An aspartate sits in a loop just ahead of a short helix on the target, a PPOX class probable FMN-dependent enzyme of the DR_2398 family. In the starting antibody Fv, the heavy chain (HC) hydrogen-bonded to this aspartate and leaned on the helix, while the light chain (LC) engaged neighboring loops. All structures here were computed, and each outcome reflects how a prediction model scored the variant's interface, with nothing measured.

Target sequence: MHIDPDHLVTDANALQALYGSPGEASLKKEVDHVHPHYRAFIEASPFAMLATCGPDGLDASPRGDPAGLVVVEDEKTLLLPDRRGNNRVDSLLNVLADPRVALLFLVPGVGETLRVNGTARISVDPALLARFAVDDKLPRSVLIVDVQTVYFQCSRALLRSRLWDPATQVPRSALPSVGRILSDLTAGTFDGVTYDRDLPARVAGTLY

Starting design: VH: QVQLQESGPGLVKPSQTLSLTCSFSGFSLSTSGFGVGWIRQPSGKGLEWLAYILWDDSKYYNPSLKSRLTISKDTSKNQVSLKITSVTAADTAVYFCARLSTTYFDYWGQGTLVTVSS VL: DIQMTQSTSSLSASVGDRVTITCRASQRIDWALAWYQQKPGKAVKLLIYYASTLQSGVPSRFSGSGSGTDYTLTISSLQQEDFATYFCQQVTIIYTTFGQGTKLEIK

Backbone model:
């Protein structure tokens, strides 16, 4: 692909000329704290995407528990458990290097999404770990998020994608299995067949 | 310097309530970060966790013994107490208190022997 | 409810030997395991947490390994001061449990 420099937008004045001024509603929906109406979105959400930044760039990862995944400790403080997985801690290493984080909350069936920007610290305080026990199992750590901005985003992206419409669901067989992907990526040295066969039991035993 | 010291009655009659006190120094339960737990060891046997209490006053008990156990703290005195009701000979053991950091017991007292005998 | 089993209650070894002590959990506990040392007349000492992380002040001859349900404590070159009973502990769930202990006797 050839990228023509004369057609790149390279400064804020050019960008603003292209888009104009933000609408009043768009500006007023952004606040510096967790308003009670925004708290309702967070508490109803079983899923959030966590964004972090570090020396190697940006990272985005899913976080999910039953609804109440993220606890609103107060209007400036969120708590998010970090649970066992594949022991890759890329997001947590980023937080140690640069504490800036973002969260995007999804509520199934709801077109609006909630965005939180802030900074995070990693805690292993026994009282925090115990608060996030699921089936008596403790998270490995708890992220303490200091809230800087909160706002909802309109439903247009979810409506255009029909994200919550059952008719858009894809059967898993329409996509390659994880074992096939890993086998092909390693030129066959990874045993993808065994990986796929064992995966359901492994996920069930390590869910929390 | 973190130190913990158990104190108890030494001898208790069956059916009575056993009361134990853990006095500690070098840390506090008035702020975040720690808890204190109780572990016992019958003669020639292994360790059995009984209970722990966290700085926020959350309390957790061994499910097999929960109906007989009560743990509490006095933060101003740096003390944690454990009561065991309706004791029997099976409760004869050395009783330890230990500091909980994250989920592990990093500092232990020397233990106090309690004998349940008629 | 997670049971921790140390199938060997006692073992004998000589100074300089490499010794392994095993611990098995009744279900997967992964990294959530600690090892403790108990010497007669002394307070119990934390040796290893997170299955393999050495506690500050513990000699480097001690190491931990394992995953899933099976864990080992290894002493690479046994010393006279290592005569003790060793306990494992799971900390995966709020209701922590200990193994029965393995008494190490030095010949």
């Amino acid at each position: 692909m050839h990228i023509d420099p004369d057609h790149l937008v390279t400064d804020a004045n050019a960008l603003q000329a292209l888009y104009g001024s933000p609408g009043e509603a768009s500006l007023k929906k952004e606040v510096d704290h967790v308003h009670p109406h925004y708290r309702a979105f967070i508490e109803a959400s079983p899923f959030a995407m966590l964004a972090t930044c570090g020396p190697d760039g940006l990272d985005a990862s899913p976080r999910g528990d039953p609804a109440g995944l993220v606890v609103v400790e107060d209007e400036k403080t969120l708590l998010l458990p970090d649970r066992r997985g594949n022991n890759r801690v890329d997001s947590l290493l980023n937080v140690l290097a640069d504490p800036r984080v973002a969260l995007l909350f999804l509520v199934p069936g709801v077109g609006e999404t909630l965005r939180v920007n802030g900074t995070a610290r990693i805690s292993v305080d026994p009282a925090l770990l115990a608060r996030f026990a699921v089936d008596d199992k403790l998270p490995r750590s708890v992220l303490i998020v200091d809230v800087q901005t909160v706002y909802f985003q309109c439903s247009r992206a979810l409506l255009r994608s029909r994200l919550w419409d059952p008719a858009t669901q894809v059967p898993r067989s329409a996509l390659p299995s994880v074992g096939r992907i890993l086998s092909d990526l390693t030129a066959g040295t990874f045993d993808g067949v065994t990986y796929d066969r064992d995966l359901p039991a492994r996920v069930a035993g390590t869910l929390y | 310097q973190v130190q913990l010291q158990e104190s108890g009655p030494g001898l208790v009659k069956p059916s009575q309530t056993l009361s134990l006190t853990c006095s500690f120094s070098g840390f506090s339960l008035s702020t975040s970060g720690f808890g204190v737990g109780w572990i016992r060891q019958p003669s020639g046997k292994g360790l059995e966790w009984l209970a722990y209490i966290l700085w926020d006053d959350s309390k957790y008990y061994n499910p097999s013994l929960k109906s007989r156990l009560t743990i509490s703290k006095d933060t101003s005195k740096n003390q944690v107490s454990l009561k065991i009701t309706s004791v029997t000979a099976a409760d004869t053991a050395v009783y330890f208190c230990a500091r909980l950091s994250t989920t592990y017991f990093d500092y232990w007292g020397q233990g106090t022997l309690v004998t349940v005998s008629s | 409810d997670i049971q921790m089993t140390q199938s060997t209650s006692s073992l004998s070894a000589s100074v300089g030997d490499r010794v392994t002590i095993t611990c098995r959990a009744s279900q997967r506990i992964d990294w959530a395991l600690a090892w403790y040392q108990q010497k007669p007349g002394k307070a119990v000492k934390l040796l290893i947490y997170y299955a393999s992380t050495l506690q500050s002040g513990v000699p480097s001859r001690f190491s931990g390994s394992g995953s899933g349900t099976d864990y080992t404590l290894t002493i690479s070159s046994l010393q006279q001061e290592d005569f003790a009973t060793y306990f494992c502990q799971q900390v995966t769930i709020i209701y922590t449990t200990f193994g029965q202990g393995t008494k190490l006797e030095i010949k």

Residues are numbered sequentially along each chain, making that aspartate the target's Asp125. Antibody residues carry an HC or LC label, and unlabeled residues belong to the target.

Round 1 tried HC W55R in CDR-H2, which scored about level with the start. The tryptophan had hydrogen-bonded to Asp125 and rested against both it and Ala127. Arginine formed a salt bridge with Asp125 instead, while the backbone hydrogen bond from HC Gly33 to that residue disappeared. The gain and losses seem to have canceled, and the start remained the running best.

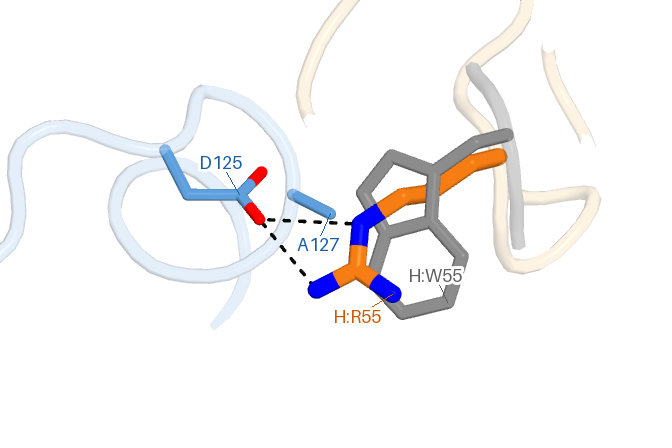
HC W55R beside Asp125 and Ala127, with the old side chain gray, the new one orange and target residues blue. Throughout, dashed lines are the polar contacts of just the one model drawn; some don't hold up in repeat predictions, and the text doesn't count them.

Round 2 paired HC T103V in CDR-H3 with LC I29D in CDR-L1, and the variant badly underperformed in silico. The threonine had only grazed Leu129 and Leu138, and the isoleucine Arg84, so lost contacts explain little. The variant could not be placed reliably on the target. A charge replacing a hydrophobic residue may have unsettled CDR-L1, but neither edit was tested alone.

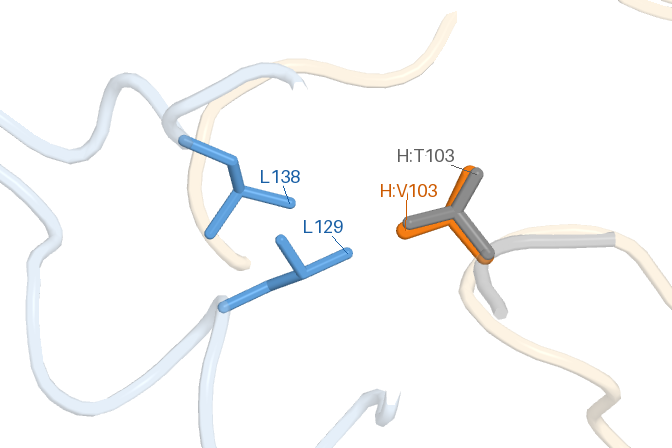
HC T103V near Leu129 and Leu138, overlaid on the earlier design's pose.

HC T102A, in round 3, was computed to be favorable. This CDR-H3 position lay against Val124 both before and after, so the contacts offer no clear cause. Plausibly, a lone methyl group suited the nonpolar valine better than threonine's branched, hydroxyl-bearing side chain. The edit was carried forward.

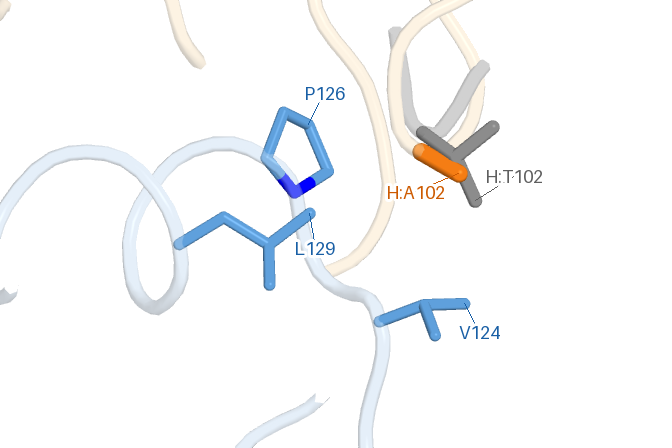
HC T102A with Val124, Pro126 and Leu129.

In round 4, HC G35E in CDR-H1 and LC T92Y in CDR-L3 together proved far inferior to the running best by the score. The glycine had brushed Pro126, and the threonine had shared a backbone hydrogen bond with Leu138. Both replacements added bulk and may have caused crowding, but no dependable pose emerged to show which was responsible.

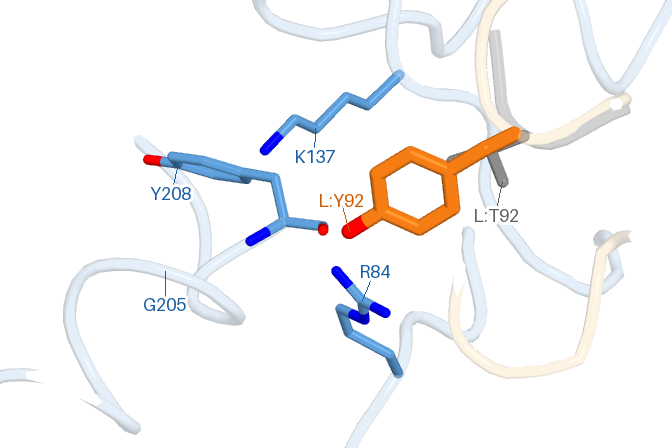
LC T92Y among Arg84, Lys137, Gly205 and Tyr208, superimposed on the earlier pose.

Round 5 made HC G35M alone, and it was computed to be strongly unfavorable. Replacing the glycine near Pro126 was enough to leave the complex without a trustworthy arrangement. This position probably lacks room for a long side chain, charged or nonpolar. That could also account for round 4, leaving the tyrosine's effect unknown.

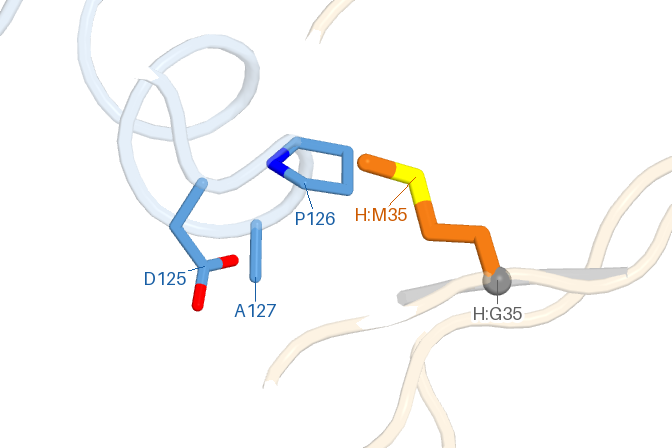
HC G35M near Asp125, Pro126 and Ala127, set onto the earlier pose.

With HC A102G, round 6 underperformed the running best by a wide margin in silico. The methyl group that had met Val124 was gone, and the antibody's placement became uncertain. Glycine may have both removed useful packing and made CDR-H3 too flexible, so the alanine stayed.

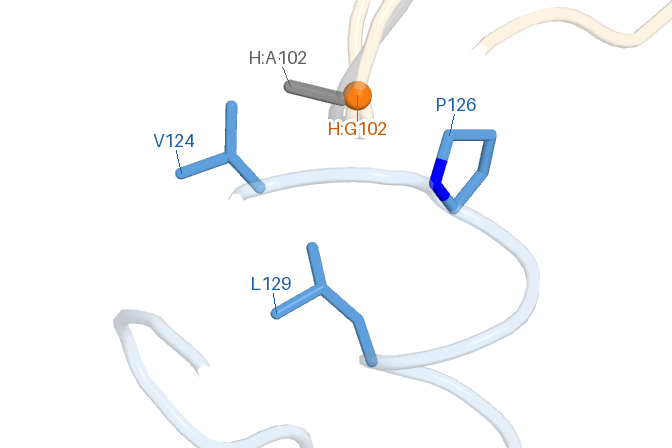
HC A102G with Val124, Pro126 and Leu129, shown in the earlier pose.

Round 7 combined LC W31N in CDR-L1 with LC T92L, and the pair outperformed the running best in silico. The tryptophan had lain against Arg140, whereas asparagine found no lasting partner. Leucine kept the backbone hydrogen bond to Leu138 and added packing against Arg84, whose long carbon stem can accommodate a nonpolar neighbor. That contact may have helped, though removing the bulky tryptophan might have too. Both edits joined the running best.

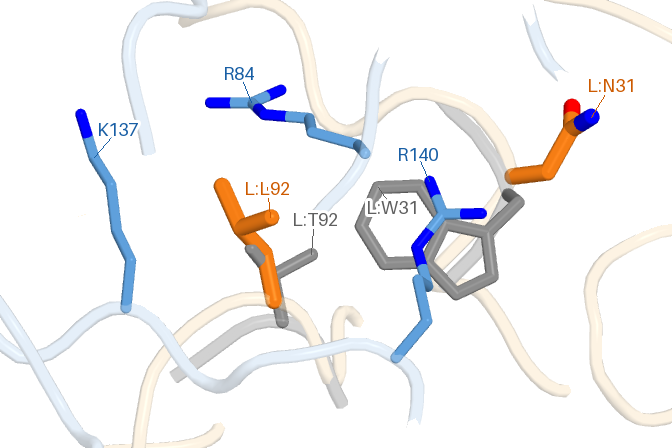
LC T92L and LC W31N with Arg84, Lys137 and Arg140.

HC S32A in CDR-H1 and LC R28L in CDR-L1 left the score essentially unchanged in round 8. Alanine, like serine, only skimmed Asp125. Leucine preserved the arginine's backbone hydrogen bond to Arg84 and its packing with Thr206, but lost touch with Arg202. Neither original side chain appeared critical, although opposing effects could have canceled. The edits were not kept.

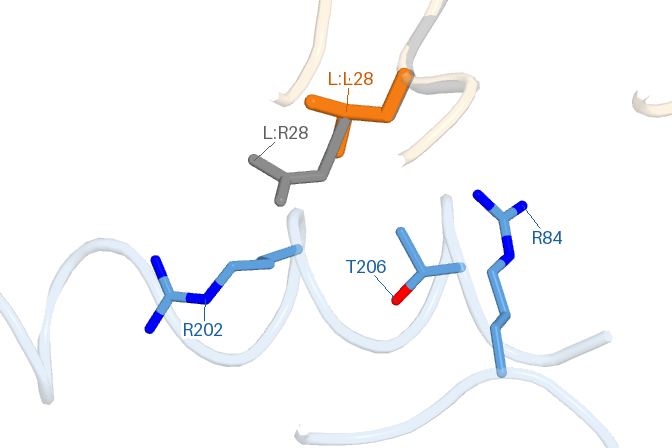
LC R28L beside Arg84, Arg202 and Thr206.

Round 9 brought HC G33N in CDR-H1 together with HC W55A, a combination computed to be unfavorable. Asparagine retained the backbone hydrogen bond to Asp125, and HC Ser32 gained a hydrogen bond to the same residue. Alanine, however, replaced none of the tryptophan's contacts with Asp125 and Ala127, and HC Asp56 also parted from Ala127. The thinner CDR-H2 contact is a plausible cause, but the asparagine may share the blame.

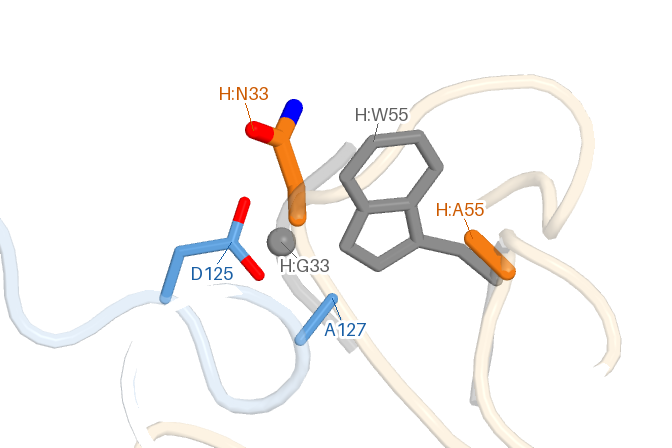
HC G33N and HC W55A around Asp125 and Ala127.

In round 10, LC I93S in CDR-L3 was superior by the score. Isoleucine had pressed against Asp136 and Lys137, while serine hydrogen-bonded to the backbone of Asp136. A small polar group seems a better match for this charged loop than a hydrocarbon branch. The edit was carried forward, even though it came with a potentially repulsive approach between LC Arg28 and Arg202.

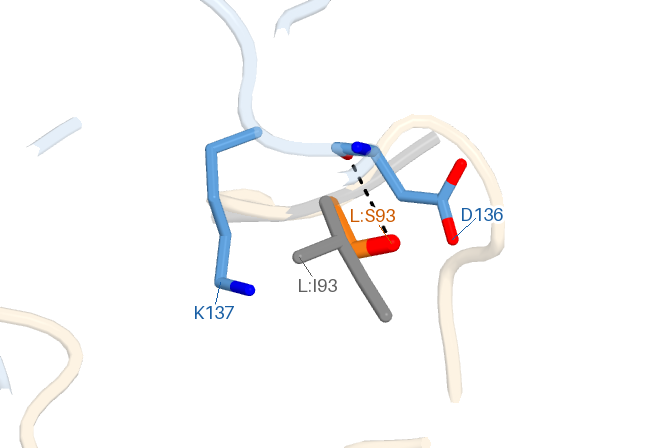
LC I93S next to Asp136 and Lys137.

Round 11 introduced HC L100D in CDR-H3 and underperformed severely in silico. Leucine had nestled against the ring of Pro126, and with aspartate the model settled on no convincing complex. A carboxylate there would presumably have to shed water for a nonpolar surface offering nothing in return.

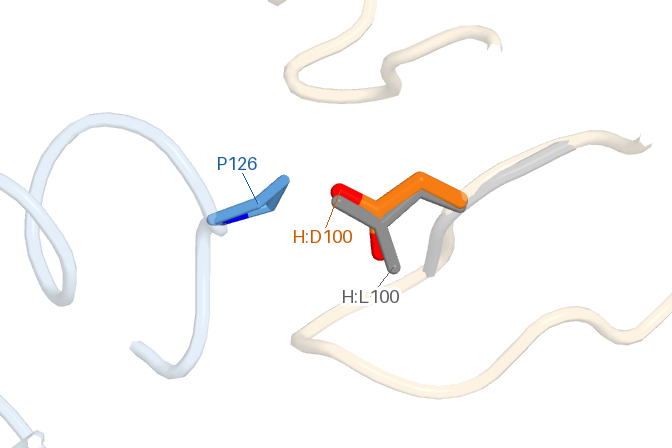
HC L100D beside Pro126, overlaid on the earlier pose.

The edit in round 12, HC G33I, was computed to be highly unfavorable. Glycine's backbone hydrogen bond to Asp125 gave way to simple packing, and HC Leu100 lost contact with Pro126. Asparagine had preserved that bond in round 9, so isoleucine's branching close to the backbone may be what disturbed the fit.

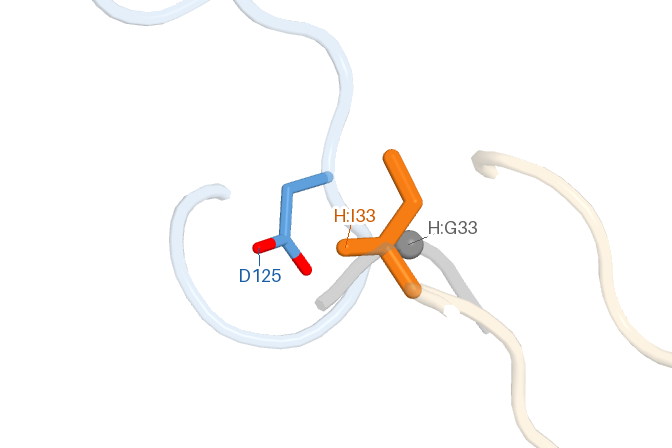
HC G33I next to Asp125.

Round 13 tested HC A102P, which was much inferior by the score. Proline still met Val124, but HC Leu100 came away from Pro126, and LC Arg28 no longer sat close to the like charge of Arg202. The ring's constraint on the backbone may have reshaped CDR-H3, costing more than any relief from repulsion could repay.

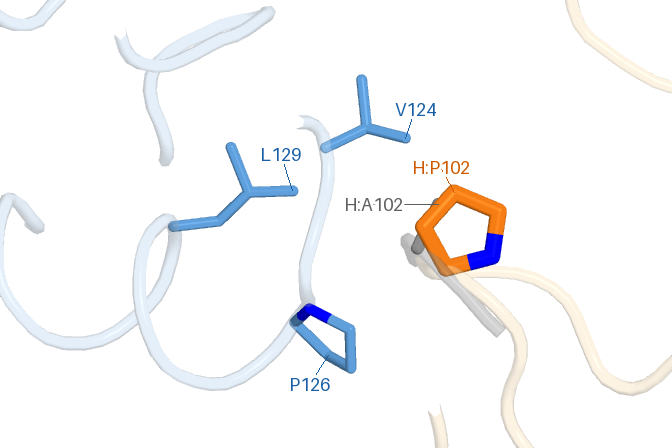
HC A102P with Val124, Pro126 and Leu129.

For HC L54D in round 14, the computed result was sharply unfavorable. This CDR-H2 leucine had covered Pro126 and Ala127, and the aspartate variant yielded no reliable pose. As in round 11, the likely trouble was a charge facing the nonpolar start of the helix.

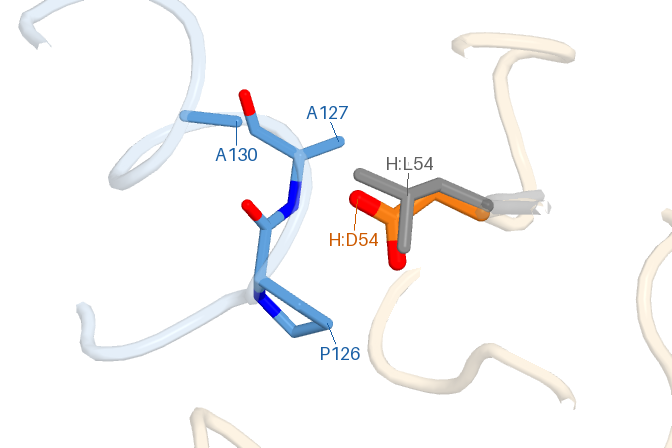
HC L54D near Pro126, Ala127 and Ala130, placed on the earlier pose.

Round 15 made LC L92E, which underperformed the running best in silico. Glutamate kept leucine's contact with Lys137 and backbone bond to Leu138, and traded packing against Arg84 for salt bridges with Arg84 and Arg140. Those pairings look attractive, but they may not have covered the cost of dehydrating the charges and giving up nonpolar contact. Leucine stayed.

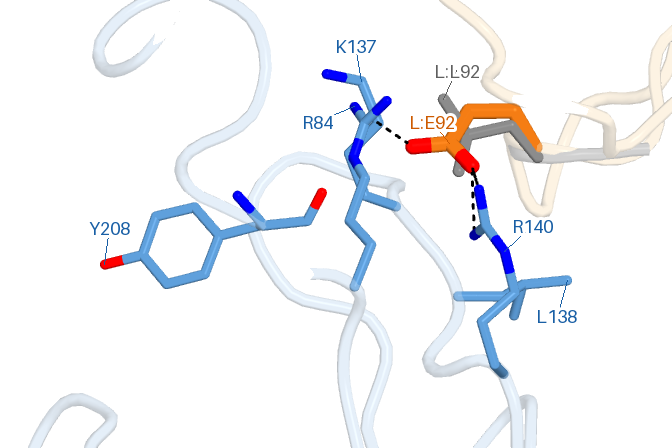
LC L92E among Arg84, Lys137, Leu138, Arg140 and Tyr208.

The best design overall was the one from round 10, carrying HC T102A with LC W31N, T92L and I93S. It far outperformed the start in silico, and its interface was predicted with confidence.

Final design: VH: QVQLQESGPGLVKPSQTLSLTCSFSGFSLSTSGFGVGWIRQPSGKGLEWLAYILWDDSKYYNPSLKSRLTISKDTSKNQVSLKITSVTAADTAVYFCARLSATYFDYWGQGTLVTVSS VL: DIQMTQSTSSLSASVGDRVTITCRASQRIDNALAWYQQKPGKAVKLLIYYASTLQSGVPSRFSGSGSGTDYTLTISSLQQEDFATYFCQQVLSIYTTFGQGTKLEIK

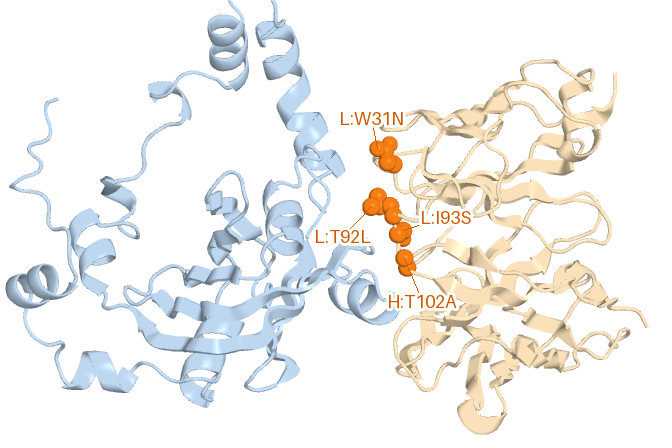
The whole final complex, with the target pale blue, the binder pale orange and side chains that differ from the start as orange spheres.

On this target, the predictions favor nonpolar cover around the start of the helix: HC Leu54 over Pro126 and Ala127, HC Leu100 against Pro126, and a compact HC Ala102 beside Val124. Asp125 is best met by the backbone of HC Gly33 and a large hydrogen-bond donor at HC 55, where tryptophan and arginine scored alike. Along the target loop from Asp136 to Leu138, they favor backbone hydrogen bonds from LC Leu92 and LC Ile94, with a small polar LC Ser93 between them. Arg84 pairs with LC Asp30 and packs against LC Leu92, and a large aromatic at LC 31 appears dispensable alongside that leucine.

The predictions argue against aspartate at HC 54 or 100, long side chains at HC 35, isoleucine at HC 33, and glycine or proline at HC 102. At LC 92 they prefer leucine to glutamate, even with target arginines in reach.